# Nanobody variants against endoribonuclease YbeY

The target is endoribonuclease YbeY from Alphaproteobacteria: MSVEIDVIIDSNLWQALPQADAIVRRAIAAAAIHSGSSKGTPEVAIMLTDDADIRILNRQWRKIDKATNVLSFPATPMPGAPAESLGDIAIAFETLQREASDEGKPFENHLSHLAVHGFLHLVGYDHENDEDAEEMESLERKVLADLDIPDPYFP

The starting nanobody, numbered sequentially along its chain: EVQLVESGGGLVQPGGSLTLSCAASGFSGRIYAMAWYRQAPGKKRELVAFIFFLGSTYYMDSVKGRFTISRDNAKNSVYLQMNSLRAEDTAVYYCAAKEALVKEDSWGQGTLVTVSS

In silico complex, binder last:
């Protein structure tokens, strides 16, 4: 599918990676191509934020009072609202940095993976069981391969 | 200068309905989220409902099914439809807005909702 992508920089920490806007746009566009067709041009927003802000969202949304790497907020259909929104994604800089360092991954590649992961949740993929997890991870590998990013789930 | 103007508060009997409105102006960046908080006398301010730019919502448990948050991005406005009101919903309701790159939320002055026989 083709999607309209809004990127919101919500933390000055992202000045350390000025290309982050372009990276997440490329990653989400690639994931959208692999996710099938859609009527019209659906919209997605991605917020590049920090641990402090994502911790607040995680507490409110999932009842977990700690930072996490990525959250996905699928759009809720509303009376009178356009049906073209997929929803919102938030990614935290410090948790992303820590994970990339701990796993020996380039920061940019881990960012792309989290953006793809968050997008796939918005379009209805999950990993609630082994079969759904394998389906989602297989699609992630295909998308990341198109971006020349090594398999994040290295078998 | 960011301004948030609430309206729609008032006195209502239990079981009644009110619609709160909040219009935001004077911001320079994207308002990516808007929310309603409330504060009853002697209590801490608490999040009632929250809505992202593209319409994802959150509600506190005690208002689920009774309150509906919505927004109009063209007007930078947020609304709270309150149905089946109860005495414990009595509070000053505050509109809040989260602007990108601005760490502190912007707040309105509040609108009083009183639910009383």
């Amino acid at each position: 599918m083709s999607v309209e992508i809004d990127v919101i920089i919500d933390s000055n920490l992202w000045q350390a990676l000025p290309q982050a806007d372009a990276i997440v746009r490329r990653a989400i566009a690639a994931a959208a191509i692999h996710s099938g067709s859609s009527k019209g041009t659906p919209e997605v927003a991605i917020m590049l934020t920090d641990d402090a802000d994502i911790r607040i969202l995680n507490r409110q949304w999932r009842k977990i009072d700690k930072a996490t790497n990525v959250l996905s907020f699928p759009a809720t259909p509303m009376p009178g609202a356009p049906a073209e929104s997929l929803g919102d994604i938030a990614i935290a800089f410090e948790t992303l940095q820590r994970e990339a360092s701990d796993e020996g991954k380039p920061f940019e590649n881990h960012l792309s993976h989290l953006a793809v992961h968050g997008f796939l949740h918005l379009v209805g993929y999950d990993h609630e069981n082994d079969e759904d997890a394998e389906e989602m991870e297989s699609l992630e590998r295909k998308v990341l391969a198109d971006l020349d990013i090594p398999d994040p789930y290295f078998p | 200068e960011v301004q948030l103007v609430e309206s729609g508060g008032g006195l209502v009997q239990p079981g009644g309905s009110l619609t709160l409105s909040c219009a935001a102006s004077g911001f320079s960046g994207r308002i990516y989220a808007m929310a309603w908080y409330r504060q009853a006398p002697g209590k801490k301010r608490e999040l009632v409902a929250f809505i992202f730019f593209l319409g994802s919502t959150y509600y506190m448990d005690s208002v689920k099914g009774r309150f509906t948050i919505s927004r109009d991005n063209a007007k930078n406005s947020v609304y709270l439809q309150m149905n089946s009101l109860r005495a414990e919903d009595t509070a000053v309701y505050y509109c809040a807005a989260k602007e990108a790159l601005v760490k502190e939320d912007s707040w309105g002055q509040g609108t009083l909702v009183t639910v009383s026989s």

All structures and binding effects here are computed predictions, so experiments might show something different.

1. What do F52L and F53K do in CDR2 of the starting design, our first template? Prediction: binding is expected to stay about the same. Leu52 keeps the phenylalanine's contacts with target Phe73 and Asp88 but loses Leu57. Lys53 forms a salt bridge with target Asp6, which Phe53 only grazes. The gain may offset the loss, and the template stays as it is.

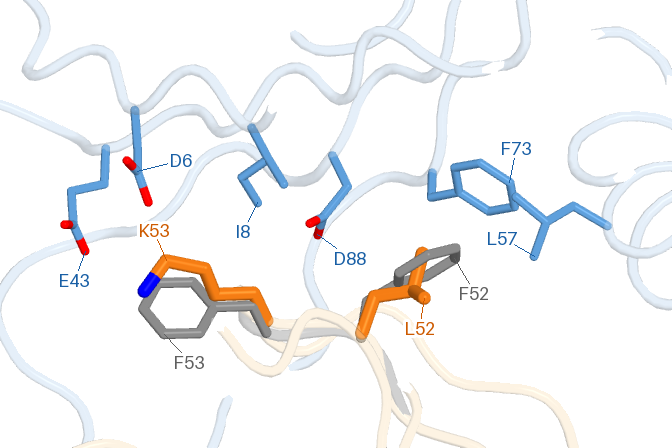
F52L and F53K near target Asp6, Leu57, Phe73 and Asp88, with old side chains in gray, new ones in orange and target residues in blue. Here and below, any dashes link polar atoms that lie close in one sampled model; the text goes by what most predictions agree on, which may be fewer bonds.

2. How does the template respond to Y58Q and A100Y? Prediction: the pair is predicted to weaken binding. In the template, Tyr58 rests against target Gln60 and Trp61 on a helix, while Ala100 in CDR3 brushes target Ile8, Ile9 and Asp10. This design has no reliable pose, so its contacts are unknown. Glutamine may be a poor partner for the tryptophan ring, or the new tyrosine may lack room.

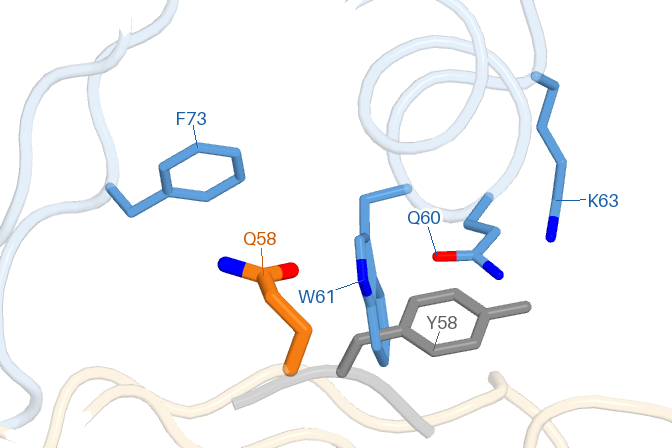
Y58Q beside target Gln60, Trp61, Lys63 and Phe73.

3. What happens with L54P and T57P? Prediction: computed affinity is lower. The template's Leu54 lies against the target strand at Glu43 to Ala45, as well as Gly87 and Asp88, and its Thr57 lightly touches target Trp61 and Thr76. The proline design cannot be placed with confidence. Proline restricts the backbone and removes an amide hydrogen, so either substitution could distort CDR2.

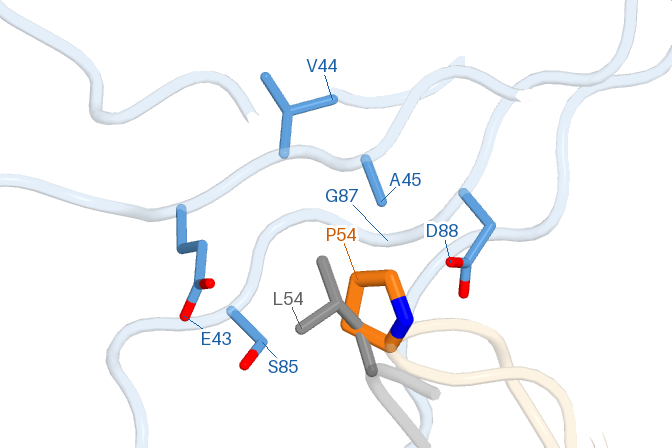
L54P laid onto the template's pose, with target Glu43, Val44, Ala45, Gly87 and Asp88.

4. What about F52L with L54K? Prediction: modelled affinity is about unchanged. The nanobody, however, sits differently. Its residue 52 trades target Leu57, Phe73 and Asp88 for Glu84, and Lys54 gives up the leucine's packing to skim target Ile5 and Asp6. These sparse contacts do not explain the result, and neither substitution is carried forward.

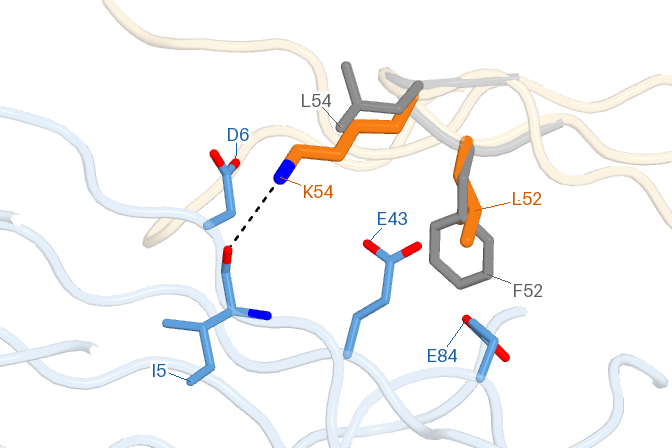
L54K and F52L with target Ile5, Asp6, Glu43 and Glu84, the template laid onto this design's pose.

5. How do R30N and S56V affect binding? Prediction: this design is predicted to bind far more weakly. The template's Arg30, in CDR1, forms a salt bridge with target Asp6 and leans on Ile8. Its Ser56 hydrogen-bonds to the target backbone at Phe73 and Pro74. No dependable pose emerges for the new design. Asparagine cannot keep the salt bridge, and valine adds bulk while losing the hydroxyl, so either could be responsible.

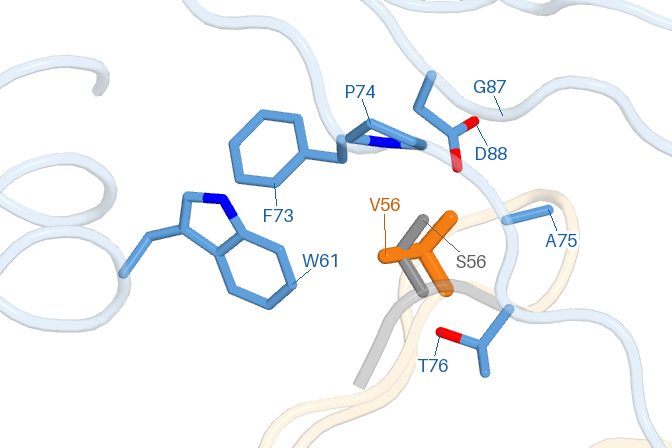
S56V among target Trp61, Phe73, Pro74, Ala75 and Asp88.

6. What follows from F53Y and S56G? Prediction: together they are predicted to strengthen binding. Tyr53 packs against target Ile8, whereas Phe53 makes only glancing contacts. Gly56 loses the serine's hydrogen bonds and sits lightly by target Phe73, Pro74 and Asp88. Elsewhere, nanobody Tyr37 and Thr57 gain hydrogen bonds to target Gln60 and Thr76, respectively. Target Lys63 loses its salt bridge with nanobody Asp61 but meets nanobody Tyr58. Glycine may let the loop settle more comfortably, though its effect cannot be separated from the tyrosine's. This design becomes the template.

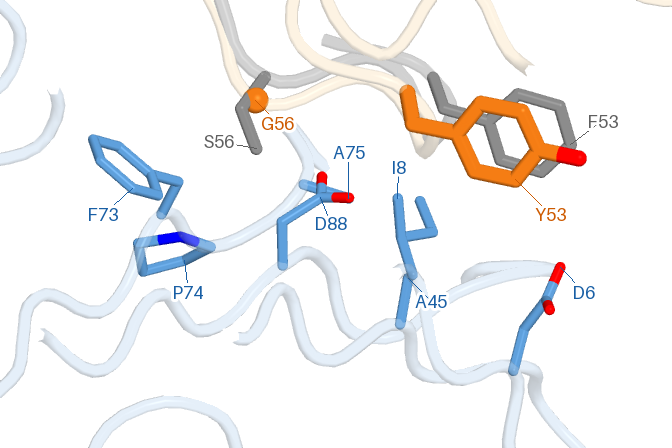
S56G and F53Y with target Asp6, Ile8, Phe73, Pro74 and Asp88.

7. What do L54A and Y58I do to this template? Prediction: modelled affinity is much higher. Ala54 keeps the leucine's packing at target Glu43 to Ala45 and Gly87, and its backbone hydrogen bond to Asp88, but lets go of Ser85. Ile58 retains target Trp61 and exchanges Lys63 for Gln60 and Phe73. Nanobody Tyr53 now also reaches target Asp6 and Ala45 and bonds through its backbone to Asp88, while nanobody Tyr37 loses its hydrogen bond. The smaller side chains plausibly give CDR2 a closer fit. Both join the template.

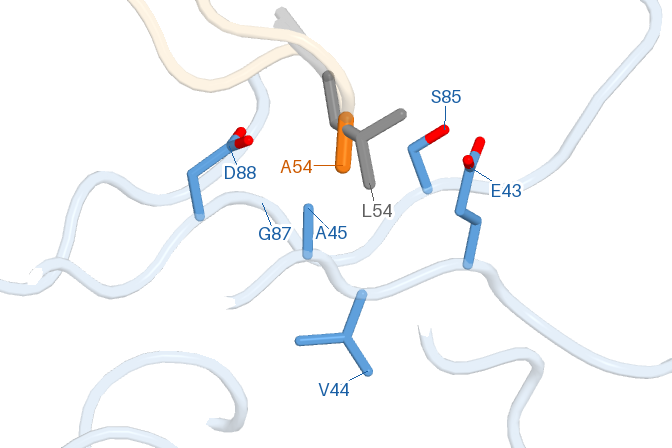
L54A against target Glu43, Val44, Ala45, Ser85, Gly87 and Asp88.

8. How does a design with Y53F and I58N fare? Prediction: it is expected to bind much more weakly. In the template, Tyr53 covers target Asp6, Ile8 and Ala45, and Ile58 contacts target Gln60, Trp61 and Phe73. The new pose is too uncertain to read. A small polar asparagine probably suits those aromatic rings poorly, echoing the glutamine in design 2, but losing the tyrosine hydroxyl may also matter.

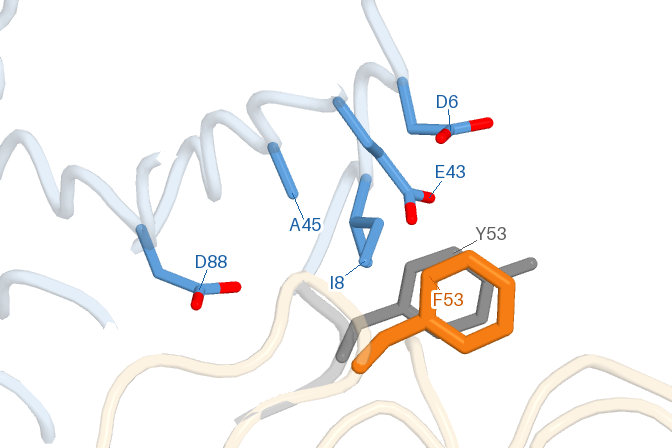
Y53F laid onto the template's pose, with target Asp6, Ile8, Glu43, Ala45 and Asp88.

9. What is the effect of G55S and G56L? Prediction: these substitutions are predicted to weaken binding sharply. Both template glycines make backbone hydrogen bonds to target Asp88, and without them the nanobody finds no convincing placement. Glycine takes little space and allows backbone angles that other residues resist, so added side chains may crowd the target or reshape this turn.

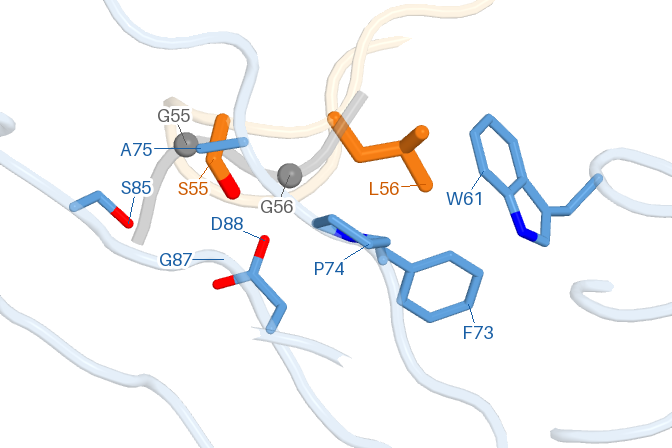
G56L and G55S near target Phe73, Pro74, Ser85, Gly87 and Asp88.

10. What if the template takes F52N and L101N? Prediction: computed affinity is far lower. The template's Phe52 sits against target Leu57, Phe73 and Asp88. Its Leu101 lies along target Ile9 to Ser11, with a backbone hydrogen bond to Asp10. The new contacts cannot be assigned reliably, but both substitutions replace hydrophobic surface with a polar amide, which is costly to bury without hydrogen-bond partners. That may account for the drop.

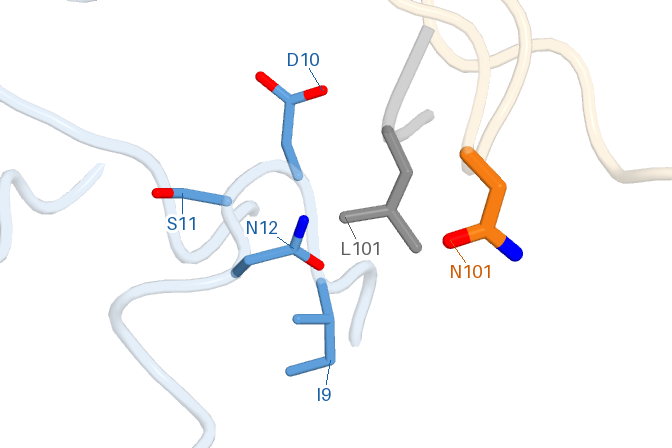
L101N laid onto the template's pose, with target Ile9, Asp10, Ser11 and Asn12.

11. How do Y32F and A100G compare with the template? Prediction: the design is predicted to bind far more weakly. Nanobody Tyr32 contacts target Ile8, Asp10 and Met47, whereas Phe32 keeps only Met47. Nanobody Ala100 brushes target Ile8 to Asp10, and Gly100 only Asp10. Removing just a hydroxyl and a methyl group thins the same patch from two directions, suggesting that a close fit there matters.

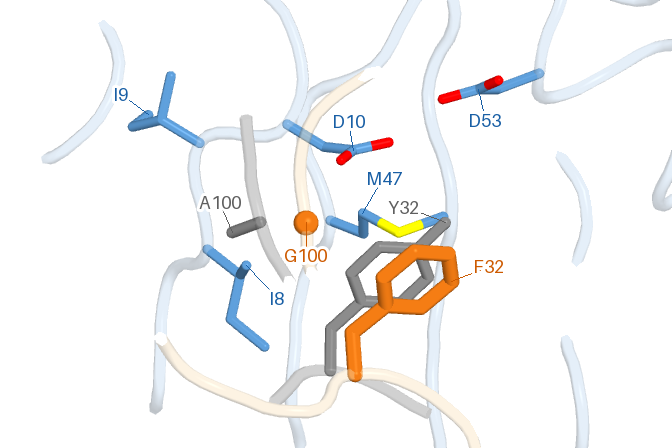
Y32F and A100G with target Ile8, Ile9, Asp10 and Met47.

12. What comes of pairing F50M with F52L? Prediction: this design is predicted to bind more tightly. Met50, like Phe50, only skims target Leu57 and Gln60. Leu52 keeps target Phe73 and Asp88 but loses Leu57, so the local contacts do not explain the gain. Nanobody Tyr37 recovers its hydrogen bond to target Gln60, perhaps because slimmer side chains let the framework approach the helix. The template takes both substitutions.

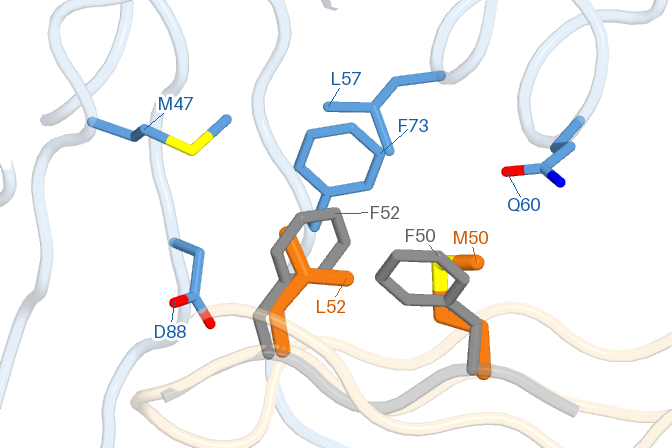
F52L and F50M with target Met47, Leu57, Gln60, Phe73 and Asp88.

13. What changes with T57A and I58Y? Prediction: expected affinity stays roughly level. Ala57 loses the threonine's hydrogen bonds to target Pro74 and Thr76, but its backbone bonds to Trp61. Tyr58 keeps target Gln60 and Trp61, trading Phe73 for a hydrogen bond to Lys63. Nanobody Met50 and Leu52 now also touch target Trp61, while nanobody Tyr37 and Lys103 lose their respective links to target Gln60 and Asp53. The exchanges appear to balance, and the template is unchanged.

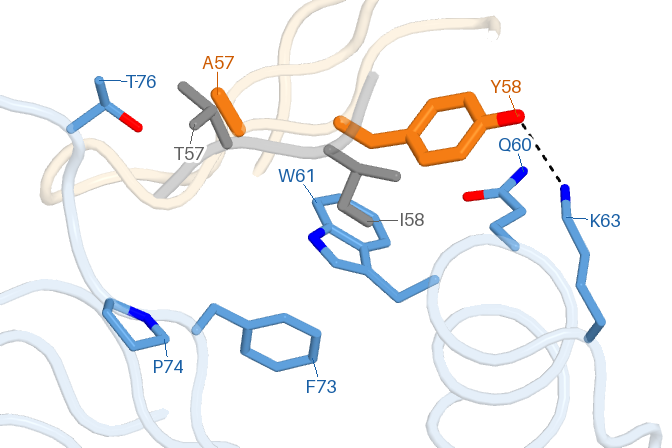
I58Y and T57A with target Gln60, Trp61, Lys63, Phe73, Pro74 and Thr76.

14. Where do Y53N and G56M lead? Prediction: they are predicted to weaken binding greatly. In the template, both positions hydrogen-bond to target Asp88 through the backbone, and Tyr53 spreads over target Asp6, Ile8 and Ala45. This design has no trustworthy pose. Asparagine may be too short to replace the ring, and methionine may crowd position 56, as suspected for valine and leucine.

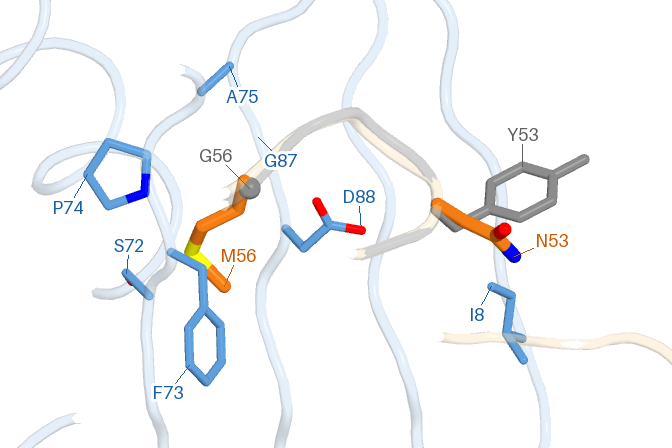
G56M and Y53N laid onto the template's pose, with target Ile8, Phe73, Pro74 and Asp88.

15. What do L52Y and K103R bring? Prediction: modelled affinity is much lower. The nanobody shifts to a different pose. Where Leu52 packs against target Phe73 and Asp88, Tyr52 merely grazes target Glu43, Ala81, Pro82 and Glu84. Arg103 rests on target Trp61, without the lysine's salt bridges to target Asp50 and Asp53. Since phenylalanine fits at 52 in earlier templates, the hydroxyl may be the problem, although arginine's shape could also contribute.

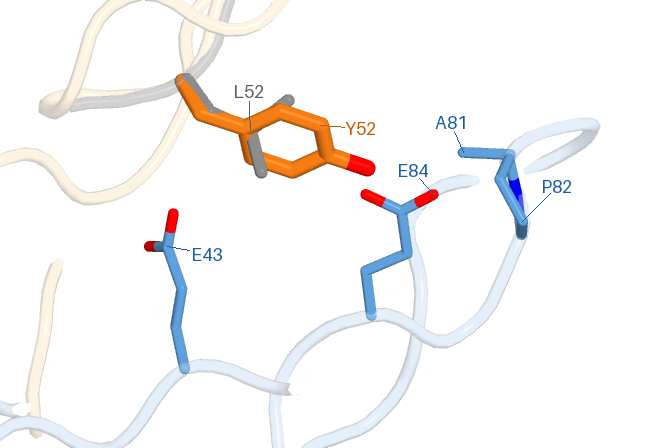
L52Y with target Glu43, Ala81, Pro82 and Glu84, the template laid onto this design's pose.

Design 12 ranks best overall and is predicted to bind far more tightly than the start. It carries F50M, F52L, F53Y, L54A, S56G and Y58I, all in CDR2.

Its sequence: EVQLVESGGGLVQPGGSLTLSCAASGFSGRIYAMAWYRQAPGKKRELVAMILYAGGTIYMDSVKGRFTISRDNAKNSVYLQMNSLRAEDTAVYYCAAKEALVKEDSWGQGTLVTVSS

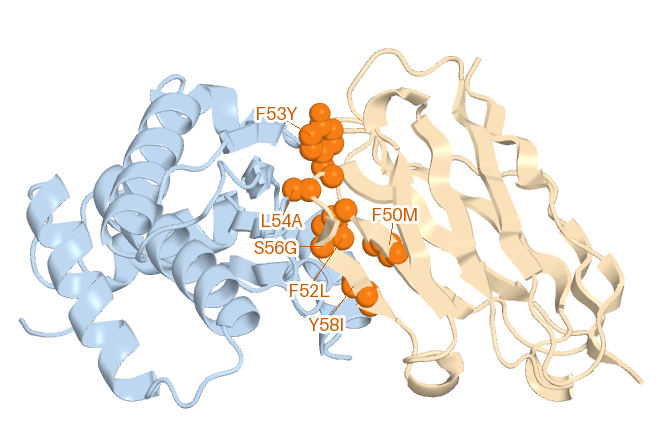
The whole final complex, with the target in pale blue, the nanobody in pale orange and side chains that differ from the start as orange spheres.

## What YbeY wants from a binder

The predictions favor a compact CDR2 whose backbone, from Tyr53 to Gly56, hydrogen-bonds to target Asp88. The preferred loop has tyrosine at 53 over target Ile8, a small alanine at 54, and glycines at 55 and 56. Hydrophobic side chains flank it: leucine or phenylalanine at 52 against target Phe73, and isoleucine or tyrosine at 58 against target Trp61. Nanobody Thr57 bonds to the target loop at Pro74 and Thr76, but appears replaceable in at least one setting.

Around this core, the favored design keeps positive charges facing acidic residues, with Arg30 at target Asp6 and Lys103 at target Asp50 and Asp53. Its Tyr32 and Leu101 cover the patch around target Asp10, and framework residues Tyr37 and Leu47 meet target Gln60.

The predictions disfavor designs with prolines in CDR2, bulky side chains at 56, or polar amides at 30, 52, 53, 58 and 101. They also argue against trimming positions 32 and 100 together, or combining Tyr52 with Arg103. Every design changes two residues at once, so these preferences for individual positions remain inferences.